# Reading a binder interface, mutation by mutation

One arginine stands out on this target, a domain of the cysteine peptidase family C39 from Morganellaceae: it sits in a surface loop, with its positive charge flanked by leucines.

Target sequence: MKDNNSLFDFIPDLFFRKKINIIYQESIADCGLACISMILCYYGCDTTLKELKGNNNFDSRGLRLKDLLEISENNKLNTNVYSLDVDEINLLKKPCILHWDMNHFVILEKVNKNKFFILDPEKGERILSINEISKHFTGVAIELTPTPEFKKRSSFNKKQLN

Starting binder, an 80-residue minibinder: MDAVEFNFYPIKSREERLELLDRIDRLMKEAEKSENKESGFSKLLLKNLDYVKSQLKKGKIKSLDIFSSNGKYAFNVFYV

Predicted complex (target, then binder):
């Protein structure tokens, strides 16, 4: 019979209500990388900001939108980019990345009624109204989902190698 | 999947800043002429263009990254 991992494949992620552990940016330049790292961890590839940065030498002012997509795809995530009205944010597959204040990126973790649960690499966890979202959201959102080549990696397993 | 364009504009001179200001003005005129200018997206675009224009005039933008797809525009700003 299949193990417990097969049972998780049967149950959609929404039923498990997996909590995303926030990853804070280390500099202004790192908000996009922090968002990608949080998405990777959500799907089971525990990745630190440092590991994601690797040998890359990114612009000190942050990632371009194109760079964010390329890094995500290099980490075996499909990306879909949307230009949306605020009213359309509820249609996005979550967690997703919202472009914010023209120079920042945040995670939309979930929406419950009129409450938007935001993970901001700069400011932390936020619960915002649609009016508050409309002040910051630039109209660009990114859905990220694992490809068939995506490989899970638990930080718990790394710990056991000691 | 629709083609997505990313056009990166570093601003190394006053001339480049003025050229980009002129481009922003043309985009604003196009957005204002749209029959859907009262839509949520059109209002958001005009707000963002006005913000970018203001920051360009103040000399606060080091470079501008313009995302475009299907006639829709978004902006990522790198500050001085």
């Amino acid at each position: 019979m299949k193990d417990n991992n097969s049972l998780f494949d049967f149950i959609p992620d929404l039923f498990f209500r997996k909590k995303i552990n926030i990853i804070y940016q280390e500099s202004i330049a790192d908000c996009g990388l922090a968002c990608i790292s949080m998405i990777l961890c959500y799907y089971g590839c525990d990745t630190t900001l440092k590991e994601l940065k690797g040998n890359n030498n990114f612009d000190s002012r942050g990632l371009r939108l194109k760079d964010l997509l390329e890094i995500s795809e290099n980490n075996k995530l499909n990306t879909n980019v949307y230009s949306l009205d605020v009213d359309e944010i509820n249609l996005l597959k979550k967690p997703c990345i919202l472009h914010w204040d023209m120079n920042h990126f945040v995670i939309l973790e979930k929406v419950n009624k009129n409450k938007f649960f935001i993970l901001d690499p700069e400011k932390g966890e936020r619960i915002l109204s649609i009016n508050e979202i409309s002040k910051h959201f630039t109209g660009v959102a990114i859905e990220l989902t694992p490809t068939p080549e995506f490989k899970k990696r638990s930080s718990f397993n790394k710990k056991q190698l000691n | 999947m629709d083609a997505v364009e990313f056009n990166f504009y570093p601003i190394k001179s006053r001339e480049e800043r003025l050229e980009l200001l002129d481009r922003i003005d043309r985009l604003m005129k196009e957005a204002e002429k749209s029959e859907n200018k009262e839509s949520g997206f059109s209002k958001l675009l005009l707000k963002n263009l006005d913000y970018v224009k203001s920051q360009l005039k103040k000399g606060k933008i080091k470079s501008l990254d313009i995302f475009s797809s299907n006639g829709k525009y978004a902006f990522n700003v790198f500050y001085v």

That arginine is R64. In the starting model, the binder meets it with D65, which forms a salt bridge, and with F8 and F78, which lie against it. Around it, the target offers hydrophobic L65, L69, V81 and V140, and loops rich in exposed backbone, such as D101 to N103.

Nothing here is measured in the laboratory: structures and binding effects are all computational predictions. Every mutation is in the binder, and each mutant is compared with the baseline, the best design so far.

## K47Y/A74V

Q: K47, on helix 2, hydrogen-bonds through its side chain to the backbone of the target's S134. A74, on strand 3, packs against V140. Is K47Y/A74V tolerated without loss of predicted affinity?

A: No, predicted affinity is lost, by a large margin, and the baseline stays. The model finds no reliable bound arrangement, so there are no new contacts to read. Tyrosine lacks lysine's positive charge and valine is bulkier than alanine; either change may contribute, and the pair cannot be separated.

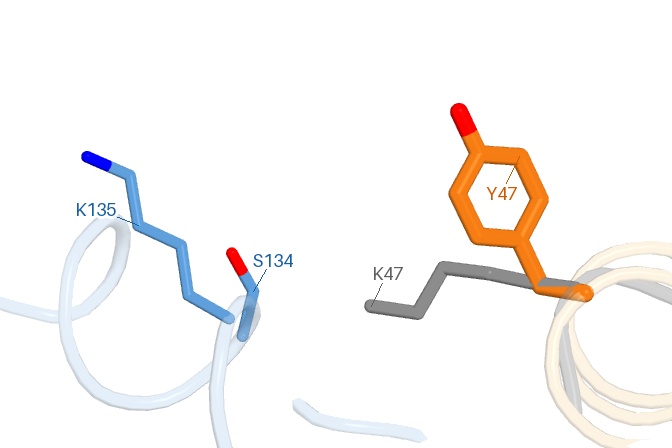
Close-up of K47Y, laid onto the earlier design's pose, with the target's S134 and K135; the old side chain is gray, the new one orange and the target's residues blue. Throughout, dashed lines are the polar contacts of just the one model drawn; some don't hold up in repeat predictions, and the text doesn't count them.

## F8W/V77F

Q: F8, on strand 1, rests on the target's R64. V77, on strand 3, packs on M102 and pairs with it backbone to backbone. Describe the change in predicted affinity resulting from F8W/V77F.

A: Predicted affinity falls, and the baseline is kept. The binding pose is too uncertain to interpret. Both new side chains are larger, so crowding is a plausible cause, but the result does not say at which position.

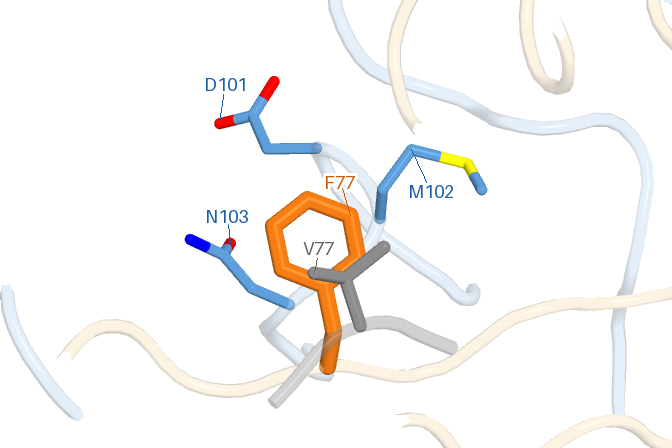
Close-up of V77F with the target's D101, M102 and N103.

## F6L/A74N

Q: F6, on strand 1, covers the target's L65, K66 and L69, while A74 sits against V140. Is it true that F6L/A74N would leave predicted binding to the target unaffected?

A: No, predicted binding would drop sharply, so the baseline is unchanged. No dependable pose emerges. Asparagine brings a polar group towards hydrophobic V140, which may be costly, but the leucine arrives at the same time and its share is unknown.

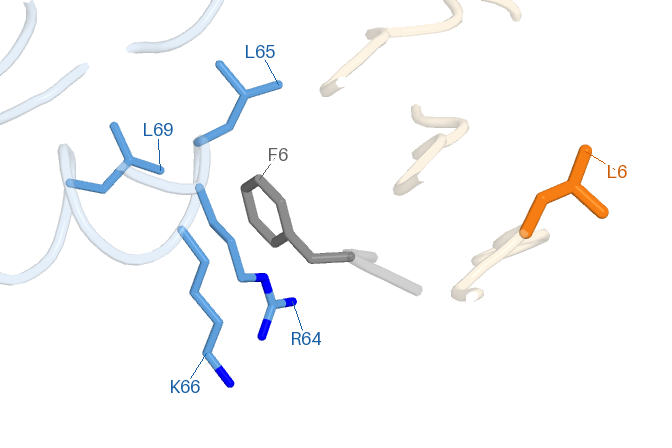
Close-up of F6L, laid onto the earlier design's pose, with the target's R64, L65, K66 and L69.

## D65W/K72Q

Q: D65, on strand 2, packs on the target's R64 and forms a salt bridge with it. K72, on strand 3, packs on S83. Does the D65W/K72Q variant weaken or strengthen the predicted association of the binder with the target?

A: It weakens it greatly, and the baseline stands. The modelled complex is not well defined. Tryptophan has no negative charge to offer R64, a likely part of the loss, though K72Q may also matter.

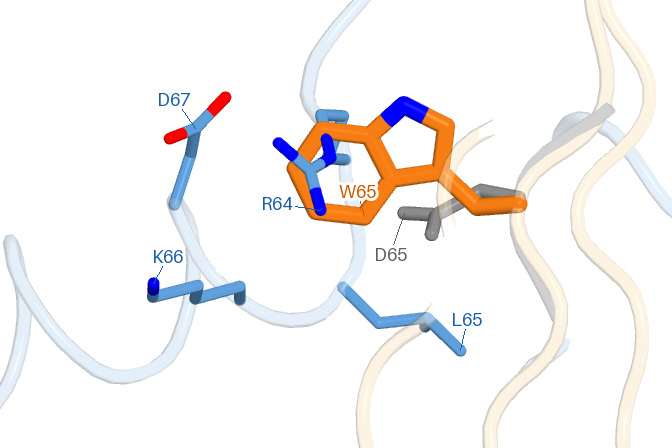
Close-up of D65W, laid onto the earlier design's pose, with the target's R64, L65, K66 and D67.

## K62F/F75Y

Q: K62, on strand 2, lies near the target's R61, positive charge facing positive charge. F75, on strand 3, only just reaches H99 and M102. Could you be kind and say whether after K62F/F75Y the binder is predicted to attach to the target better than before?

A: No, it is predicted to attach much less well, and the baseline remains. Again, no trustworthy pose results. Removing K62's charge might be expected to ease repulsion, so the contacts do not explain this drop.

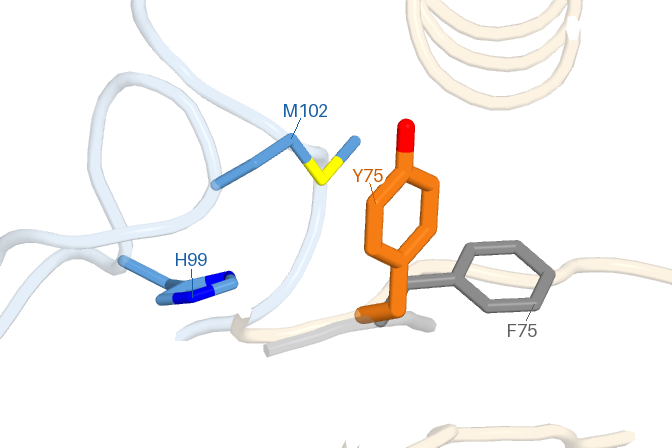
Close-up of F75Y with the target's H99 and M102.

## D65S/K72E

Q: D65 still has its salt bridge with the target's R64, and K72 its packing on S83. True or false: the D65S/K72E mutant would outperform the baseline in predicted binding?

A: False, it would underperform by a wide margin, and the baseline holds. The prediction does not settle on a bound pose. Serine is small and uncharged, so R64 probably loses its partner; K72E also reverses a charge, and the two effects are not separated.

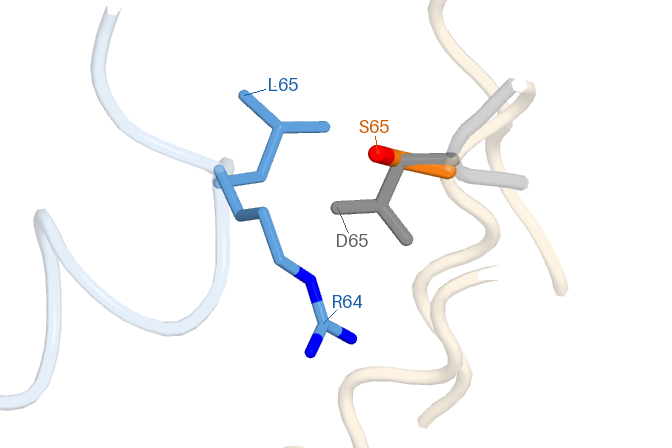
Close-up of D65S, laid onto the earlier design's pose, with the target's R64 and L65.

## M1I

Q: M1, in the loop at the start of the chain, has no lasting contact with the target. Is M1I tolerated without loss of predicted affinity?

A: Yes, and predicted affinity even improves, by a large margin: this mutant becomes the baseline. I1 packs on the target's Y82 and E88. Nearby, D2 pairs backbone to backbone with S83, and V4 does so with V81 and packs on it. In exchange, D65 loses its salt bridge with R64, F67 its packing on V81, and K72 its packing on S83. The likely gain is a hydrophobic side chain now in use beside Y82.

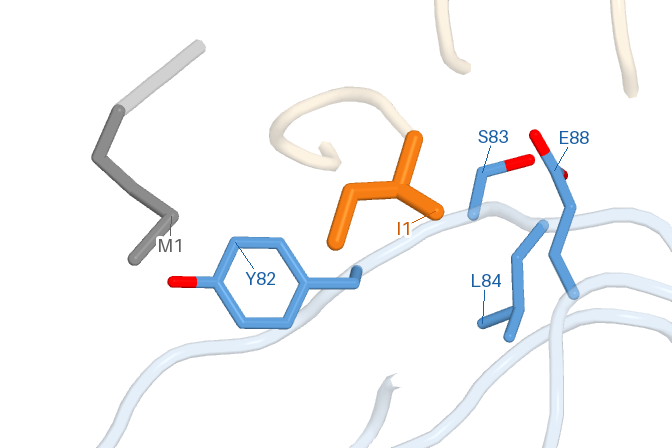
Close-up of M1I, with the old binder laid onto the new pose, and the target's Y82, S83, L84 and E88.

## L44F/D65Q

Q: In the new baseline, L44, on helix 2, packs on the target's T138. D65 still packs on R64, and its side chain hydrogen-bonds to the backbone of L65. Describe the change in predicted affinity resulting from L44F/D65Q.

A: Predicted affinity falls heavily, and the baseline is retained. The pose cannot be relied on. Glutamine is polar but neutral, so lost charge beside R64 is a reasonable suspect; the larger F44 is another.

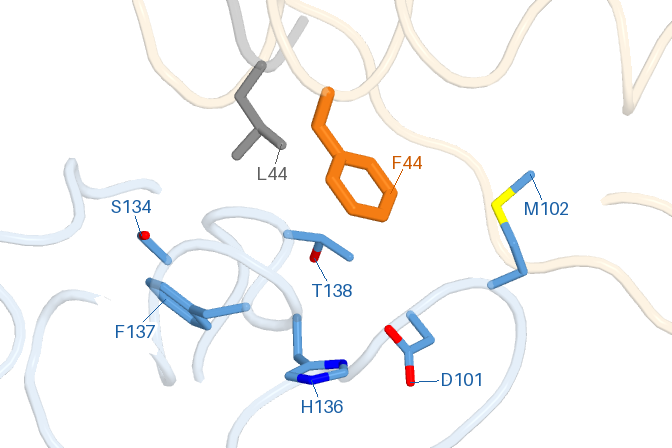
Close-up of L44F with the target's D101, M102, S134, H136, F137 and T138.

## F6I/D65E

Q: F6 packs on the target's L65, K66 and L69; D65 packs on R64 and hydrogen-bonds to the backbone of L65. Is it true that F6I/D65E would leave predicted binding unaffected?

A: No, predicted binding would rise, and this mutant is the new baseline. I6 keeps only L65. E65 packs on R64 and L65, and its side chain hydrogen-bonds to the backbone of both L65 and K66. Elsewhere, the backbones of F75 and V77 gain hydrogen bonds to H99 and N103, while V4 loses its pairing with V81. Glutamate keeps the negative charge on a longer side chain, which may help, but F6I comes with it and neither can take sole credit.

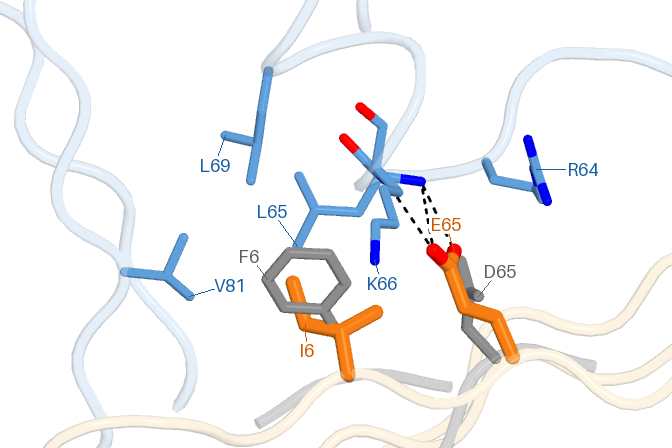
Close-up of D65E and F6I with the target's R64, L65, K66, L69 and V81.

## F8H/A74R

Q: F8 packs on the target's R64, and A74 now packs on T138. Does the F8H/A74R variant weaken or strengthen the predicted association of the binder with the target?

A: It weakens it, and the baseline stays. Yet the contacts multiply: H8 packs on R64 and hydrogen-bonds to it, while R74 hydrogen-bonds to S83 and to the backbone of L84 and T138, and packs on T138, G139 and V140. I1 loses L84, and F75 its backbone bond to H99. The contacts do not account for the drop, a reminder that more of them need not mean better predicted binding.

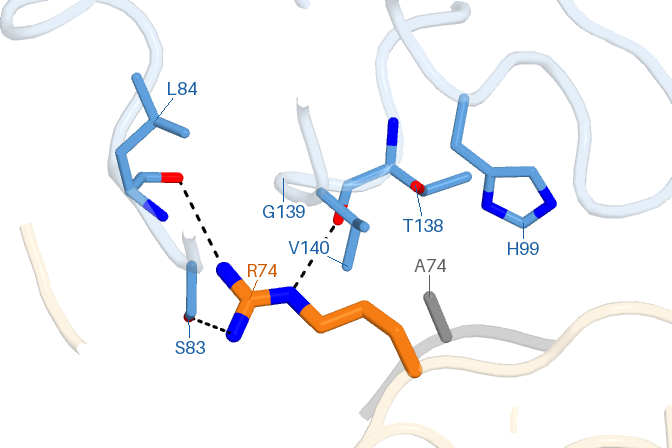
Close-up of A74R with the target's S83, L84, H99, T138, G139 and V140.

## F67Y

Q: F67, on strand 2, packs on the target's L65, H99 and V140. Could you be kind and say whether after F67Y the binder is predicted to attach better than before?

A: No, it is predicted to attach less well, and the baseline is kept. Y67 touches the same three residues. The added hydroxyl is probably unwelcome beside hydrophobic L65 and V140. As the only mutation here, F67Y is responsible for the drop.

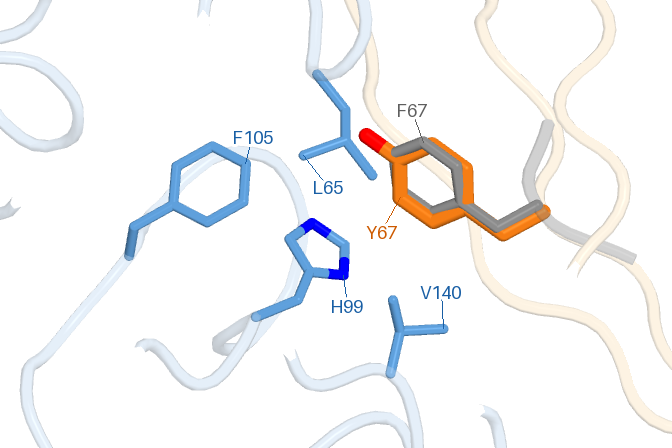
Close-up of F67Y with the target's L65, H99, F105 and V140.

## F8Y

Q: F8 packs on the target's R64. True or false: the F8Y mutant would outperform the baseline in predicted binding?

A: False, the two would roughly tie, and the baseline is not replaced. Y8 also packs on R64. The aromatic ring is retained, which probably explains why so little changes.

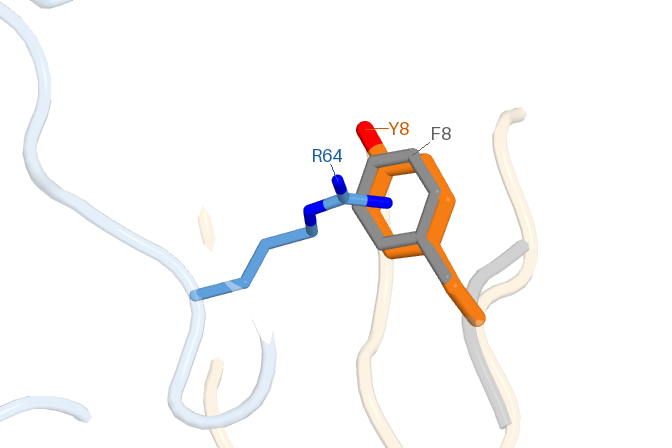
Close-up of F8Y with the target's R64.

## E65R

Q: E65 packs on the target's R64 and L65 and hydrogen-bonds to the backbone of L65 and K66. Is E65R tolerated without loss of predicted affinity?

A: No, predicted affinity is lost, by a large margin, and the baseline stands. The bound pose is no longer clear. This single mutation puts a positive charge where R64 is already positive, so repulsion is the likely cause.

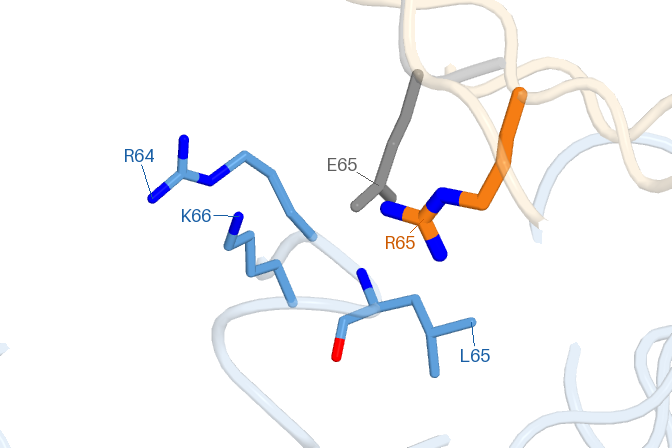
Close-up of E65R, laid onto the earlier design's pose, with the target's R64, L65 and K66.

## D2W/K72L

Q: D2, in the leading loop, pairs backbone to backbone with the target's S83. K72 now forms a salt bridge with D85. Describe the change in predicted affinity resulting from D2W/K72L.

A: Predicted affinity holds about steady, and the baseline remains. W2 keeps the backbone pairing, and L72 packs on S83 and G139 instead of bonding to D85. New packing may offset the lost salt bridge, while position 2 works mainly through its backbone.

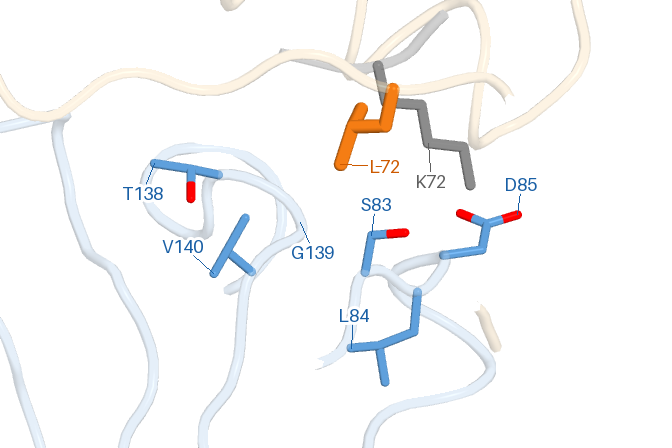
Close-up of K72L with the target's S83, L84, D85, T138, G139 and V140.

## I1F

Q: I1 packs on the target's Y82, L84, E88 and L91, and its backbone hydrogen-bonds to E88. Is it true that I1F would leave predicted binding unaffected?

A: Yes, essentially unaffected, so the baseline does not change. F1 packs on Y82, L84, L91 and L92 but gives up E88. Both side chains are hydrophobic, which probably suits this patch either way.

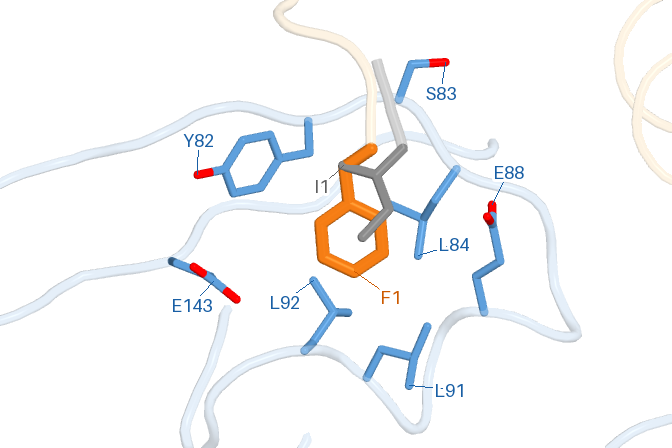
Close-up of I1F with the target's Y82, S83, L84, E88, L91, L92 and E143.

## V4D/E65G

Q: V4, in the leading loop, packs on the target's V81, Y82 and S83. E65 holds R64, L65 and the backbone of K66. Does the V4D/E65G variant weaken or strengthen the predicted association of the binder with the target?

A: It weakens it greatly, and the baseline stays. No firm pose is predicted. Aspartate is a poor match for hydrophobic V81, and glycine has no side chain to meet R64; either or both may be to blame.

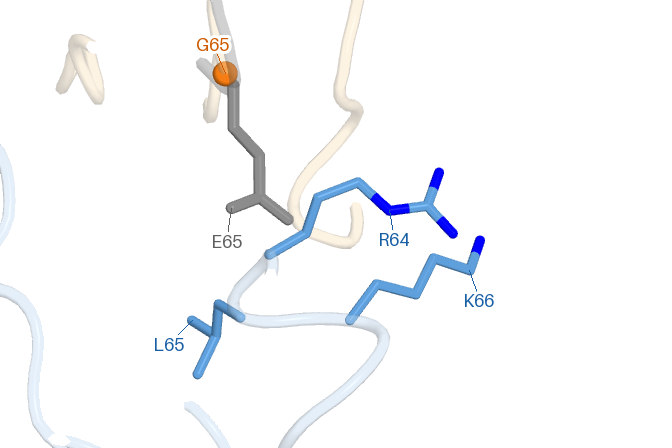
Close-up of E65G, laid onto the earlier design's pose, with the target's R64, L65 and K66.

## V80I

Q: V80, at the tail of the chain, makes only passing contact with the target's R61. Could you be kind and say whether after V80I the binder is predicted to attach better than before?

A: No, about as before, and the baseline is kept. I80 has no stable contact with the target. With so little at stake here, a similar hydrophobic side chain probably changes little.

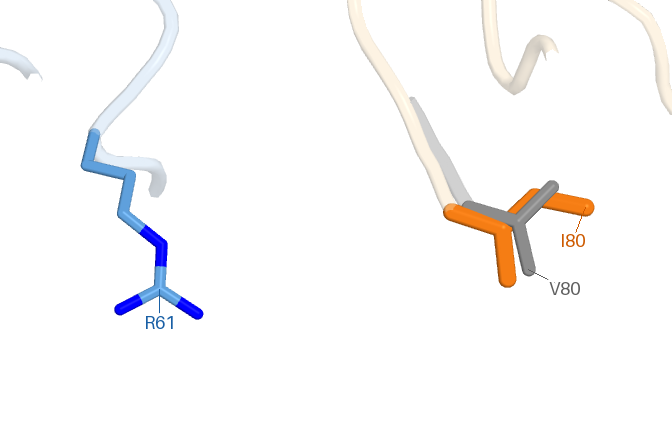
Close-up of V80I with the target's R61.

## D2R/F41Q

Q: D2 pairs with the target's S83 through its backbone, and F41, on helix 2, only brushes T138 and G139. True or false: the D2R/F41Q mutant would outperform the baseline in predicted binding?

A: True, it would outperform it, and it becomes the baseline. R2 keeps the pairing with S83. Q41's side chain hydrogen-bonds to the backbone of L84 and V86 and packs on D85 and V86. N48 also gains a side-chain bond to the backbone of D101, while V77 loses its backbone pairing with M102. Glutamine's polar side chain probably suits exposed backbone better than phenylalanine does, but D2R may share the credit.

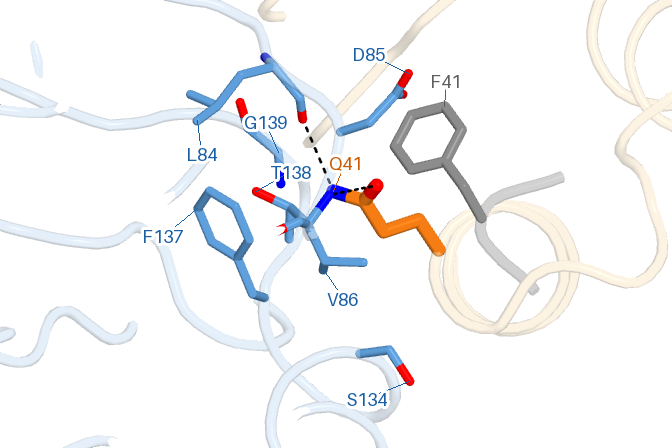
Close-up of F41Q with the target's L84, D85, V86, S134, F137, T138 and G139.

## The best design

The last baseline is the overall best. It carries M1I, D2R, F6I, F41Q and D65E, is predicted to bind far better than the start, and has a confidently modelled interface. Whether it binds in reality is unknown.

Final sequence: IRAVEINFYPIKSREERLELLDRIDRLMKEAEKSENKESGQSKLLLKNLDYVKSQLKKGKIKSLEIFSSNGKYAFNVFYV

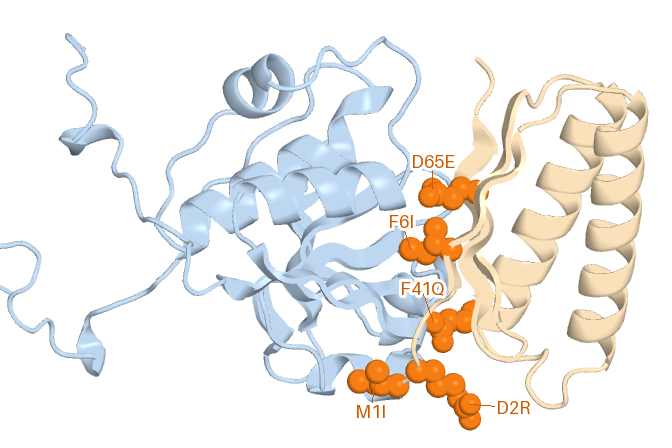
The whole final complex, with the target in pale blue, the binder in pale orange, and the side chains that differ from the start as orange spheres.

## What this target wants from a binder

Q: Which binder positions carry the interface, and what does each need?

A: The predictions favor a negative charge at position 65, facing the target's R64. Glutamate sits there in the best design. Arginine alone is enough to ruin the prediction, and the neutral residues W, S, Q and G all appear in losing mutants, though always with a second mutation.

Position 1 favors a hydrophobic side chain against Y82 and L91: I and F score alike. Position 67 favors phenylalanine over tyrosine beside L65 and V140. Position 8 favors an aromatic ring on R64, either F or Y.

Position 41 appears to suit a glutamine that reaches the backbone of L84 and V86, and position 2 serves through its own backbone, but their final mutations are tested only together. N48 and N76, never mutated, also bond to target backbone, at D101 and N103.

Q: What is best avoided?

A: Above all, a positive charge at position 65. More tentatively, replacing A74: V, N and R all accompany losses, but never alone. The same caution covers aspartate at position 4. Finally, a longer list of contacts is no guarantee of better predicted binding, as F8H/A74R shows.